User: The target is a bacterial peptidyl-prolyl cis-trans isomerase: MKRLSLLMCASSLALASVAAQAAAPASSETLPSGVVVQTLTKGTGPSPKASDTVKVHYRGTLTDGKEFDSSYKRGQPISFPLNRVIPCWTEGVQKMQVGGKAKLTCPAATAYGERGVPGTIPPNATLNFEVELLGIGG
The starting design is a 93-residue minibinder: MSFEEFLEKVFEYVKNKDVEKLKEIFIEEIRDAMGFSVMFKFYDEDLINLANEYLKLIENSDSVDELLEYFEKIMEKFFEWEKKLFEDMKKQQ

Backbone model:
């Protein structure tokens, strides 16, 4: 039985189902780059710096609502250095507090630009992310 | 979908020779891997290009055996990339 290779390749992918609901009045900030940070739930913890590692749950969608990425779909949060991701995230997540949730609107220039990513992100795409900042760690 | 649920669906579609559903579930998994990988500032463009080539191969195949082989090959590349990514992230602590 030679199916172990398929098993190993798929093992990092998991399902999660979470209904996210906007609750409190949102505050909104438009950054100089055009990134819009809409706070959905204000956290009580610190805000990360660009050099920090952050732990998040997130969902990314195109403007038509098509999901292109989700940590919830994989069934676990992810940690990464905030300066290793697209500029929209580097700038926008710094405006969040640990324990908080926000919607980031990413103009194409802060994401994948005119080029896009073939097969995944169209040229000149504005992206929407719902981000839950679970922690700062390293 | 859990890894176990994914496997159960793959087994079902292979058993029934349901080429179209097998394509659908493989294409979805490959595109999810691509979406995750491109979040990183210096994502692997060659891996994305290779994934797009495999998506075309999968779309044009009518063979269960070919679909299994193509999916395994490209997902092994994503797994290797993911492993390297997390190792590199550990070094930055």
């Amino acid at each position: 039985m030679k199916r172990l290779s398929l098993l190993m390749c798929a093992s990092s992918l998991a399902l999660a189902s979470v209904a996210a609901q906007a609750a409190a009045p949102a505050s909104s900030e438009t950054l100089p780059s055009g990134v819009v940070v809409q706070t959905l739930t204000k956290g009580t913890g610190p805000s990360p710096k660009a050099s920090d590692t952050v732990k998040v749950h997130y969902r990314g969608t195109l403007t038509d609502g098509k999901e292109f990425d989700s940590s919830y779909k994989r069934g676990q949060p992810i940690s990464f250095p905030l300066n290793r991701v697209i500029p929209c995230w580097t700038e926008g997540v710094q405006k969040m507090q640990v324990g908080g949730k926000a919607k980031l609107t990413c103009p194409a220039a802060t994401a994948y630009g005119e080029r896009g990513v073939p097969g995944t992100i169209p040229p000149n795409a504005t992206l929407n992310f719902e981000v839950e900042l679970l922690g700062i760690g390293g | 979908m859990s890894f176990e649920e994914f496997l159960e669906k793959v087994f079902e579609y292979v058993k029934n020779k349901d080429v179209e559903k097998l394509k659908e579930i493989f294409i979805e998994e490959i595109r999810d891997a691509m979406g995750f990988s491109v979040m990183f500032k210096f994502y692997d463009e060659d891996l994305i290009n290779l994934a797009n080539e495999y998506l075309k191969l999968i779309e044009n195949s009518d063979s269960v055996d070919e679909l299994l082989e193509y999916f395994e090959k490209i997902m092994e590349k994503f797994f290797e990339w993911e492993k390297k990514l997390f190792e590199d992230m550990k070094k930055q602590q």
Where do they meet?

Reply: Binder helix 2 and the following loop lie against a hydrophobic patch including target F80, V85, W89 and Y112, bordered by K73, R74, R84 and R115. Helix 3 meets the target's V117 loop, and helix 4 meets its I78 to P81 strand. All structures and binding changes here are computed predictions, not measurements. Each variant is compared with the best design so far, the template.

User: Binder F71, in helix 4, makes no steady target contact. Would an F71->W variant beat the template?

Reply: Probably not; they are predicted to be even. Tryptophan finds no lasting contact either, so F71 stays.

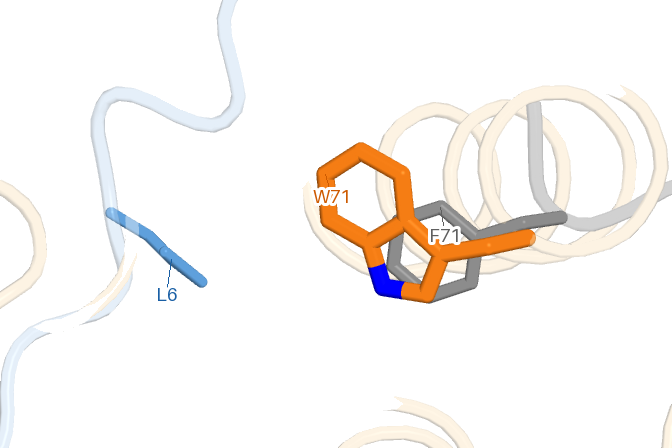
F71->W is shown near target L6, with the old side chain gray, the new orange and the target blue. Each close-up shows one of several predicted models, with close polar atoms joined by dashes; the discussion ignores those that don't recur across predictions.

User: How would binding shift with M39->L + F42->D? Binder M39, in helix 2, touches target W89 and shares a backbone hydrogen bond with I86; binder loop residue F42 has no steady partner.

Reply: It is predicted to strengthen greatly, making this the template. L39 keeps the bond and nestles against target Y58, W89 and F129, while D42 forms a salt bridge with target R84. Branched leucine may fit the aromatic pocket better, and aspartate complements the positive rim, but their contributions cannot be separated.

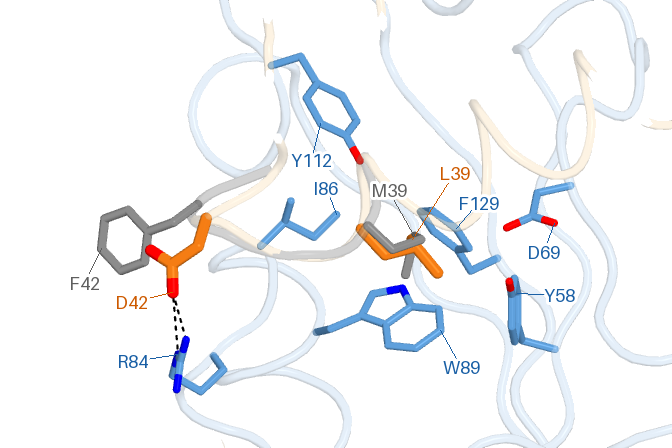
M39->L + F42->D is shown with target Y58, R84, W89 and F129.

User: Say what D42->Y + N52->S does to the interaction. D42 pairs with target R84, and binder N52, in helix 3, hydrogen-bonds to the backbone of target P118.

Reply: It loosens the predicted interaction sharply. The binder cannot be placed reliably, so its new contacts are unknown. Tyrosine lacks the charge and serine may lack the reach.

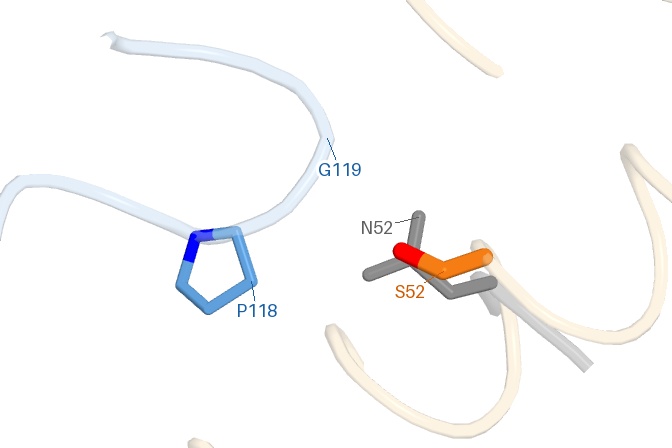
N52->S is shown with target P118 and G119.

User: Is binding gained or reduced with L39->P + K41->E? L39 fills the aromatic pocket, while binder loop residue K41 rests on target R84 and bonds to the N83 and R84 backbones.

Reply: Greatly reduced, in the prediction, with no dependable placement. Proline cannot donate a backbone hydrogen bond, and glutamate puts a negative charge beside binder D42; either could be responsible.

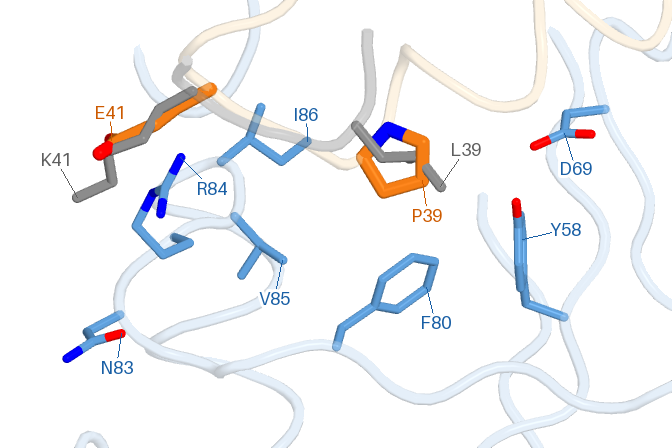
L39->P + K41->E is shown with target Y58, N83, R84 and I86.

User: The binder's own K73, in helix 4, has no steady target partner. If built, would K73->E outperform the template?

Reply: Probably not; predicted binding is about equal. Glutamate does not engage the target either, and the template stands.

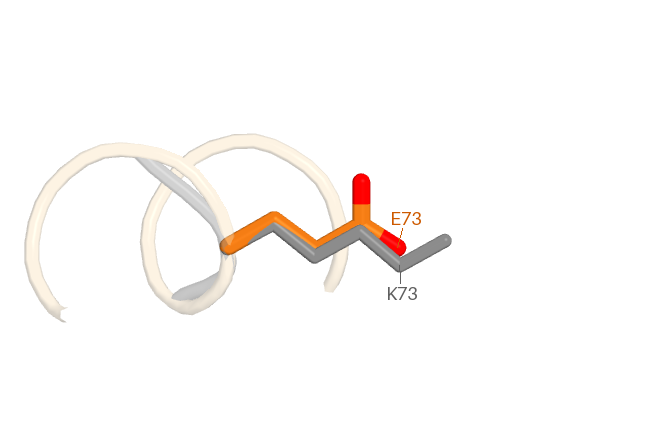
Binder K73->E is shown with no target residue nearby.

User: How would binding respond to L39->M + F40->E? L39 touches target Y58, W89 and F129, and binder loop residue F40 lies against target F80 and V85.

Reply: It is expected to weaken. M39 trades target Y58 for F80, and E40 pairs with target R84 while binder D42 loses that bridge. Stripping a ring from a hydrophobic surface is plausibly costly, though methionine may share the blame.

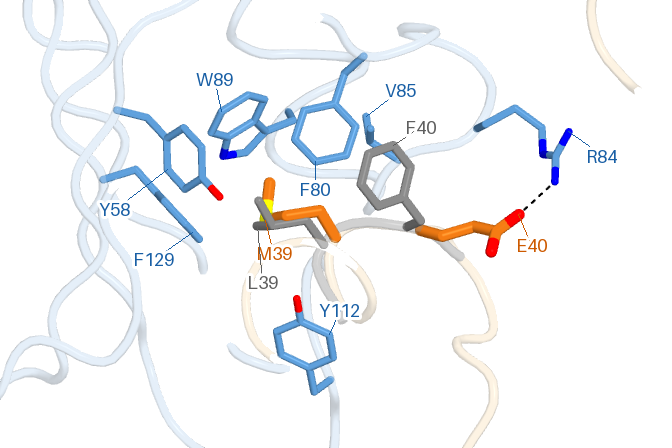
L39->M + F40->E is shown with target Y58, F80, R84 and V85.

User: Say what G35->Y + V38->G does in helix 2. G35 grazes target F68, D69 and T120; binder V38 contacts target Y112 and V117, its backbone bonding to Y112.

Reply: It greatly loosens the modelled interaction. Y35 presses against target F68, D69, T120 and I121, but G38 loses the bond and only brushes target I86 and Y112. Losing valine may outweigh the added packing, or tyrosine may crowd the site.

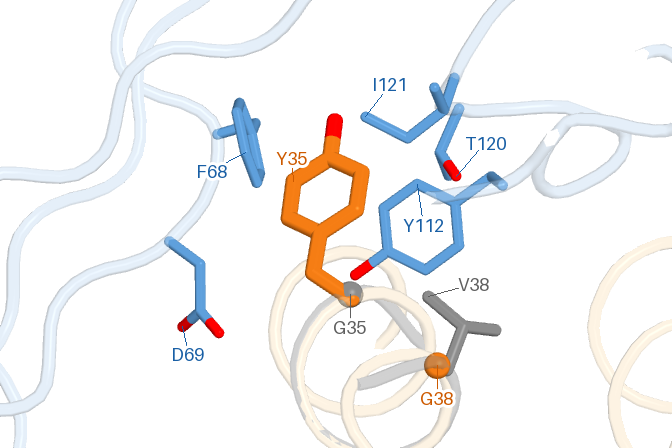
G35->Y + V38->G is shown with target F68, D69, Y112, T120 and I121.

User: Does F36->D + K41->Y raise or lower binding? F36, in helix 2, leans on target R74 and I78; binder K41 holds the target's N83 and R84 backbones.

Reply: Predicted binding falls steeply. The binder shifts, and Y41 loses the N83 bond. D36 bonds to target Y58 and R74 but sits near target D69, where repulsion may compound the loss of the ring. Neither substitution is isolated.

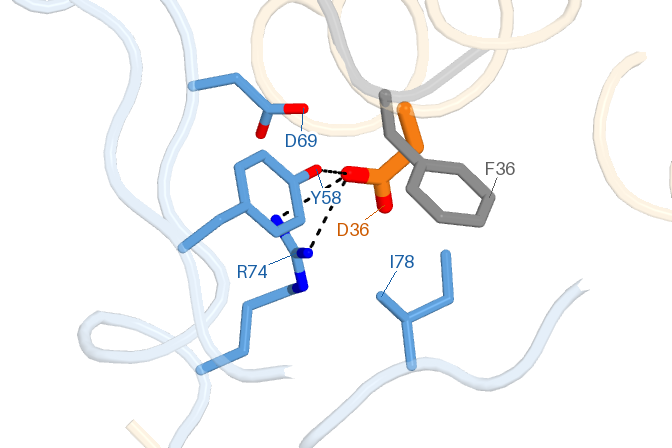
F36->D is shown with target Y58, D69, R74 and I78.

User: Binder I48, in helix 3, rests on target V117. Would an I48->M variant beat the template?

Reply: Probably not; it is predicted to fall short. Methionine only skims V117, suggesting that the stiffer, branched isoleucine supports this loop better.

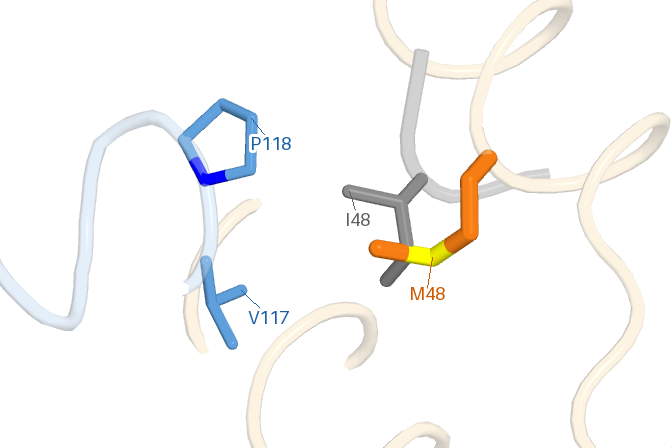
I48->M is shown with target V117 and P118.

User: How would binding shift with N52->F, replacing the hydrogen-bond partner of target P118?

Reply: It is expected to weaken. F52 lies against target P118 and G119, but the bond disappears and binder I48 leaves target V117. An exposed backbone probably suits a polar partner better.

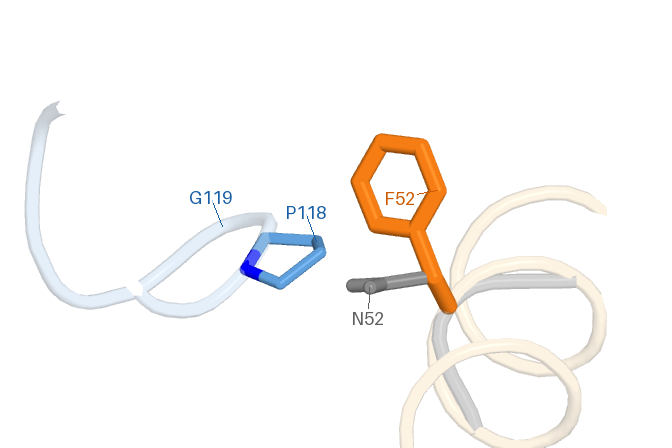
N52->F is shown with target P118 and G119.

User: Binder E28, in helix 2, forms a salt bridge with target K73. Say what E28->D does.

Reply: Nothing notable; the predicted interaction holds. The shorter aspartate loses the bridge, so that pairing seems dispensable. The template keeps E28.

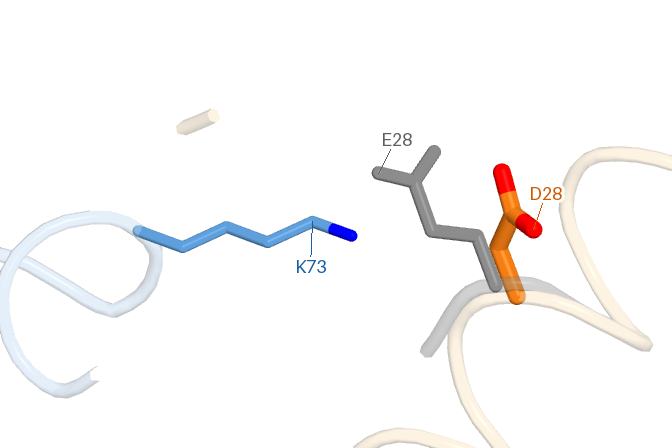
E28->D is shown with target K73.

User: Is binding gained or reduced with D32->W + K41->M? D32, in helix 2, also pairs with target K73, while binder K41 bonds to target N83 and R84.

Reply: Much reduced, as modelled. The binder shifts, W32 exchanges the salt bridge for contacts with target S70 and R74, and M41 loses the N83 bond. Either lost polar contact, or tryptophan's bulk, could explain it.

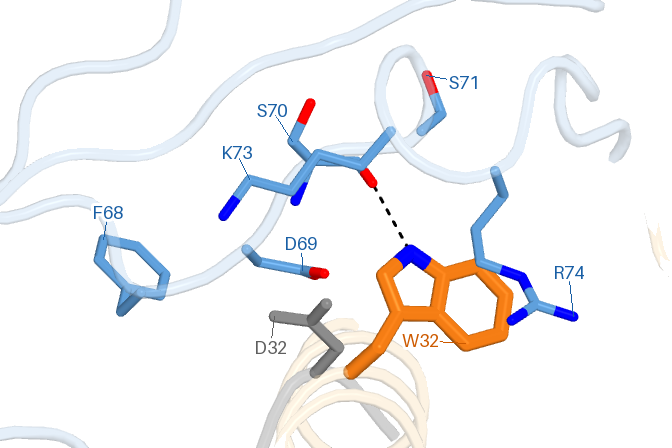
D32->W is shown with target S70, K73 and R74.

User: Binder M89, in helix 4, touches target P81 and R84. Would M89->F bind better than the template?

Reply: Most likely, yes; predicted binding improves, and this becomes the template. F89 keeps both contacts and adds target F80, while binder Q92 gains target P81 and N83. A broad, rigid ring probably covers this patch more steadily.

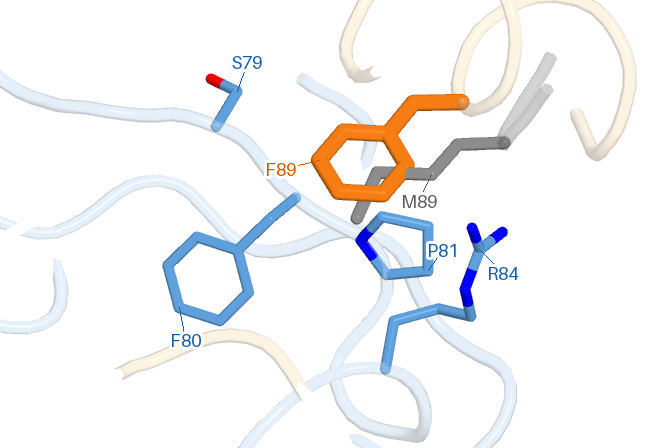
M89->F is shown with target F80, P81 and R84.

User: Binder loop residue Y43 only grazes target V117. How would binding change with Y43->L?

Reply: It is predicted to strengthen, and the substitution joins the template. L43 settles against target Y112 and V117, while binder V38 trades V117 for target F68 and I121. Compact leucine seems to fit this hydrophobic corner better.

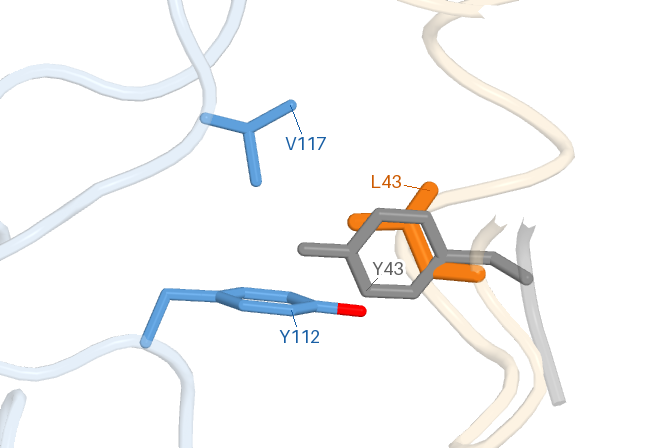
Y43->L is shown with target Y112 and V117.

User: Say what F36->W does, given that F36 lies against target R74 and I78.

Reply: It loosens the predicted interaction severely. Tryptophan keeps both partners, and although binder D32 loses some packing against target K73, the contacts do not explain so large a drop. The bigger ring may fit poorly.

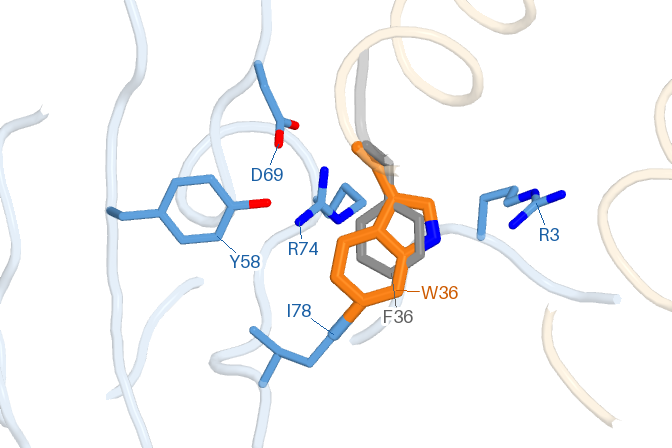
F36->W is shown with target Y58, D69, R74 and I78.

User: Is binding gained or lost with R31->K + S37->M in helix 2? R31 skims target F68 and G119, and S37 skims target Y112.

Reply: Neither; the prediction is about unchanged, so the template stays. K31 sits near the similarly charged target K66, and M37 still hardly reaches Y112. Both positions appear peripheral.

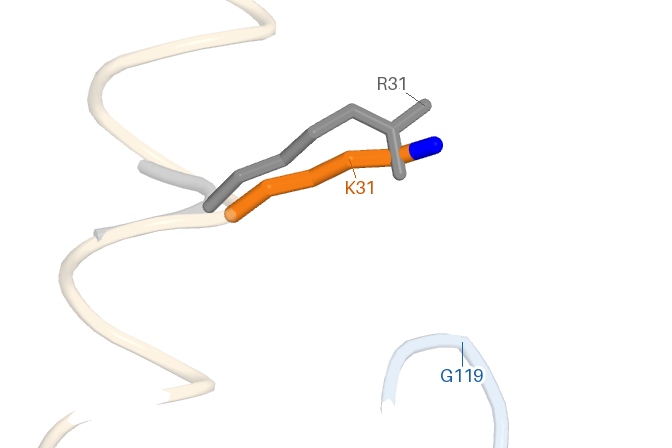
R31->K is shown with target G119.

User: Binder F89 covers target F80, P81 and R84. Would an F89->L variant beat the template?

Reply: Probably not; it is predicted to fall far short. Leucine loses F80, and binder Q92 loses target P81 and N83. As with methionine, this suggests that an aromatic ring serves the patch better.

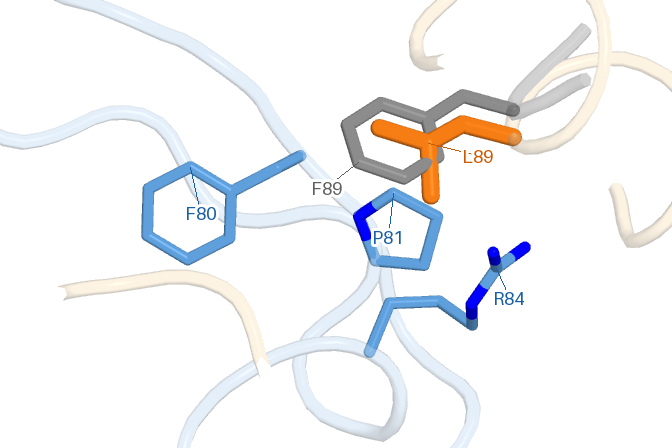
F89->L is shown with target F80, P81 and R84.

User: Binder K73 still lacks a steady partner. How would binding shift with K73->E on this template?

Reply: It is not expected to shift. Glutamate again makes no lasting contact, presumably lying outside the interface, and is not kept.

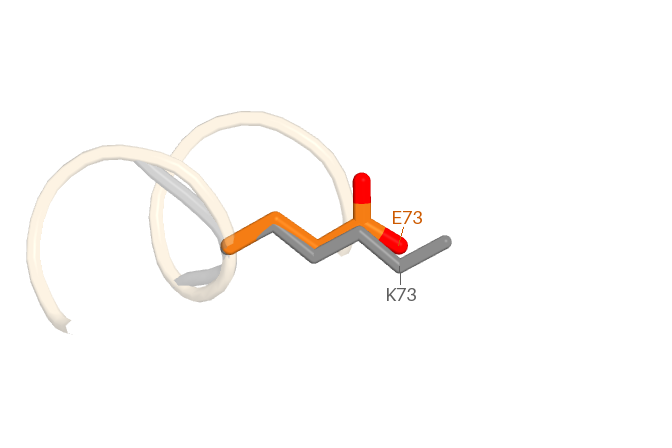
Binder K73->E is shown without neighboring target residues.

User: Which design comes out best, and what does this target want from a binder?

Reply: The best carries M39->L + F42->D + Y43->L + M89->F and is predicted to bind far better than the start, with a confidently modelled interface: MSFEEFLEKVFEYVKNKDVEKLKEIFIEEIRDAMGFSVLFKDLDEDLINLANEYLKLIENSDSVDELLEYFEKIMEKFFEWEKKLFEDFKKQQ

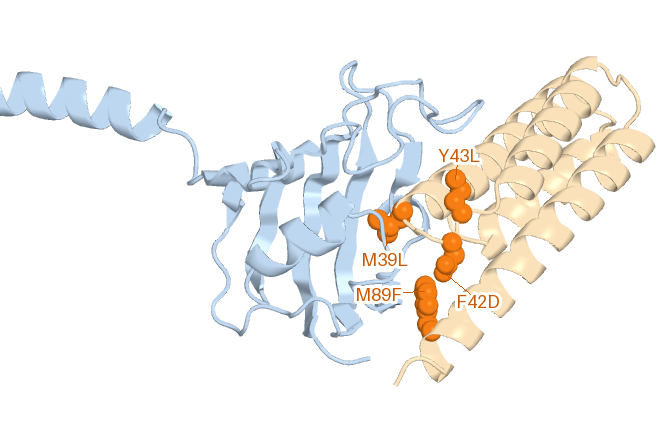
The final complex is shown with the target pale blue, the binder pale orange and the substituted side chains as orange spheres.

The predictions favor a closely fitted hydrophobic center: leucine at binder position 39 in the target's Y58 and W89 pocket, branched side chains at 38, 43 and 48 around target Y112 and V117, and phenylalanines at 36, 40 and 89 along the target's I78 to V85 stretch. Around it, they favor acids at binder 32 and 42 facing target K73 and R84, with binder K41 and N52 bonding to the target's backbone. Single substitutions support the choices at 36, 43, 48, 52 and 89; the others rest on paired changes and are less certain.

Binder positions 28, 31, 37, 71 and 73 tolerate the substitutions tried. The predictions argue against putting charge, proline or glycine in place of the central hydrophobic residues, enlarging F36, removing the ring of F89, or exchanging N52's hydrogen bond for bulk.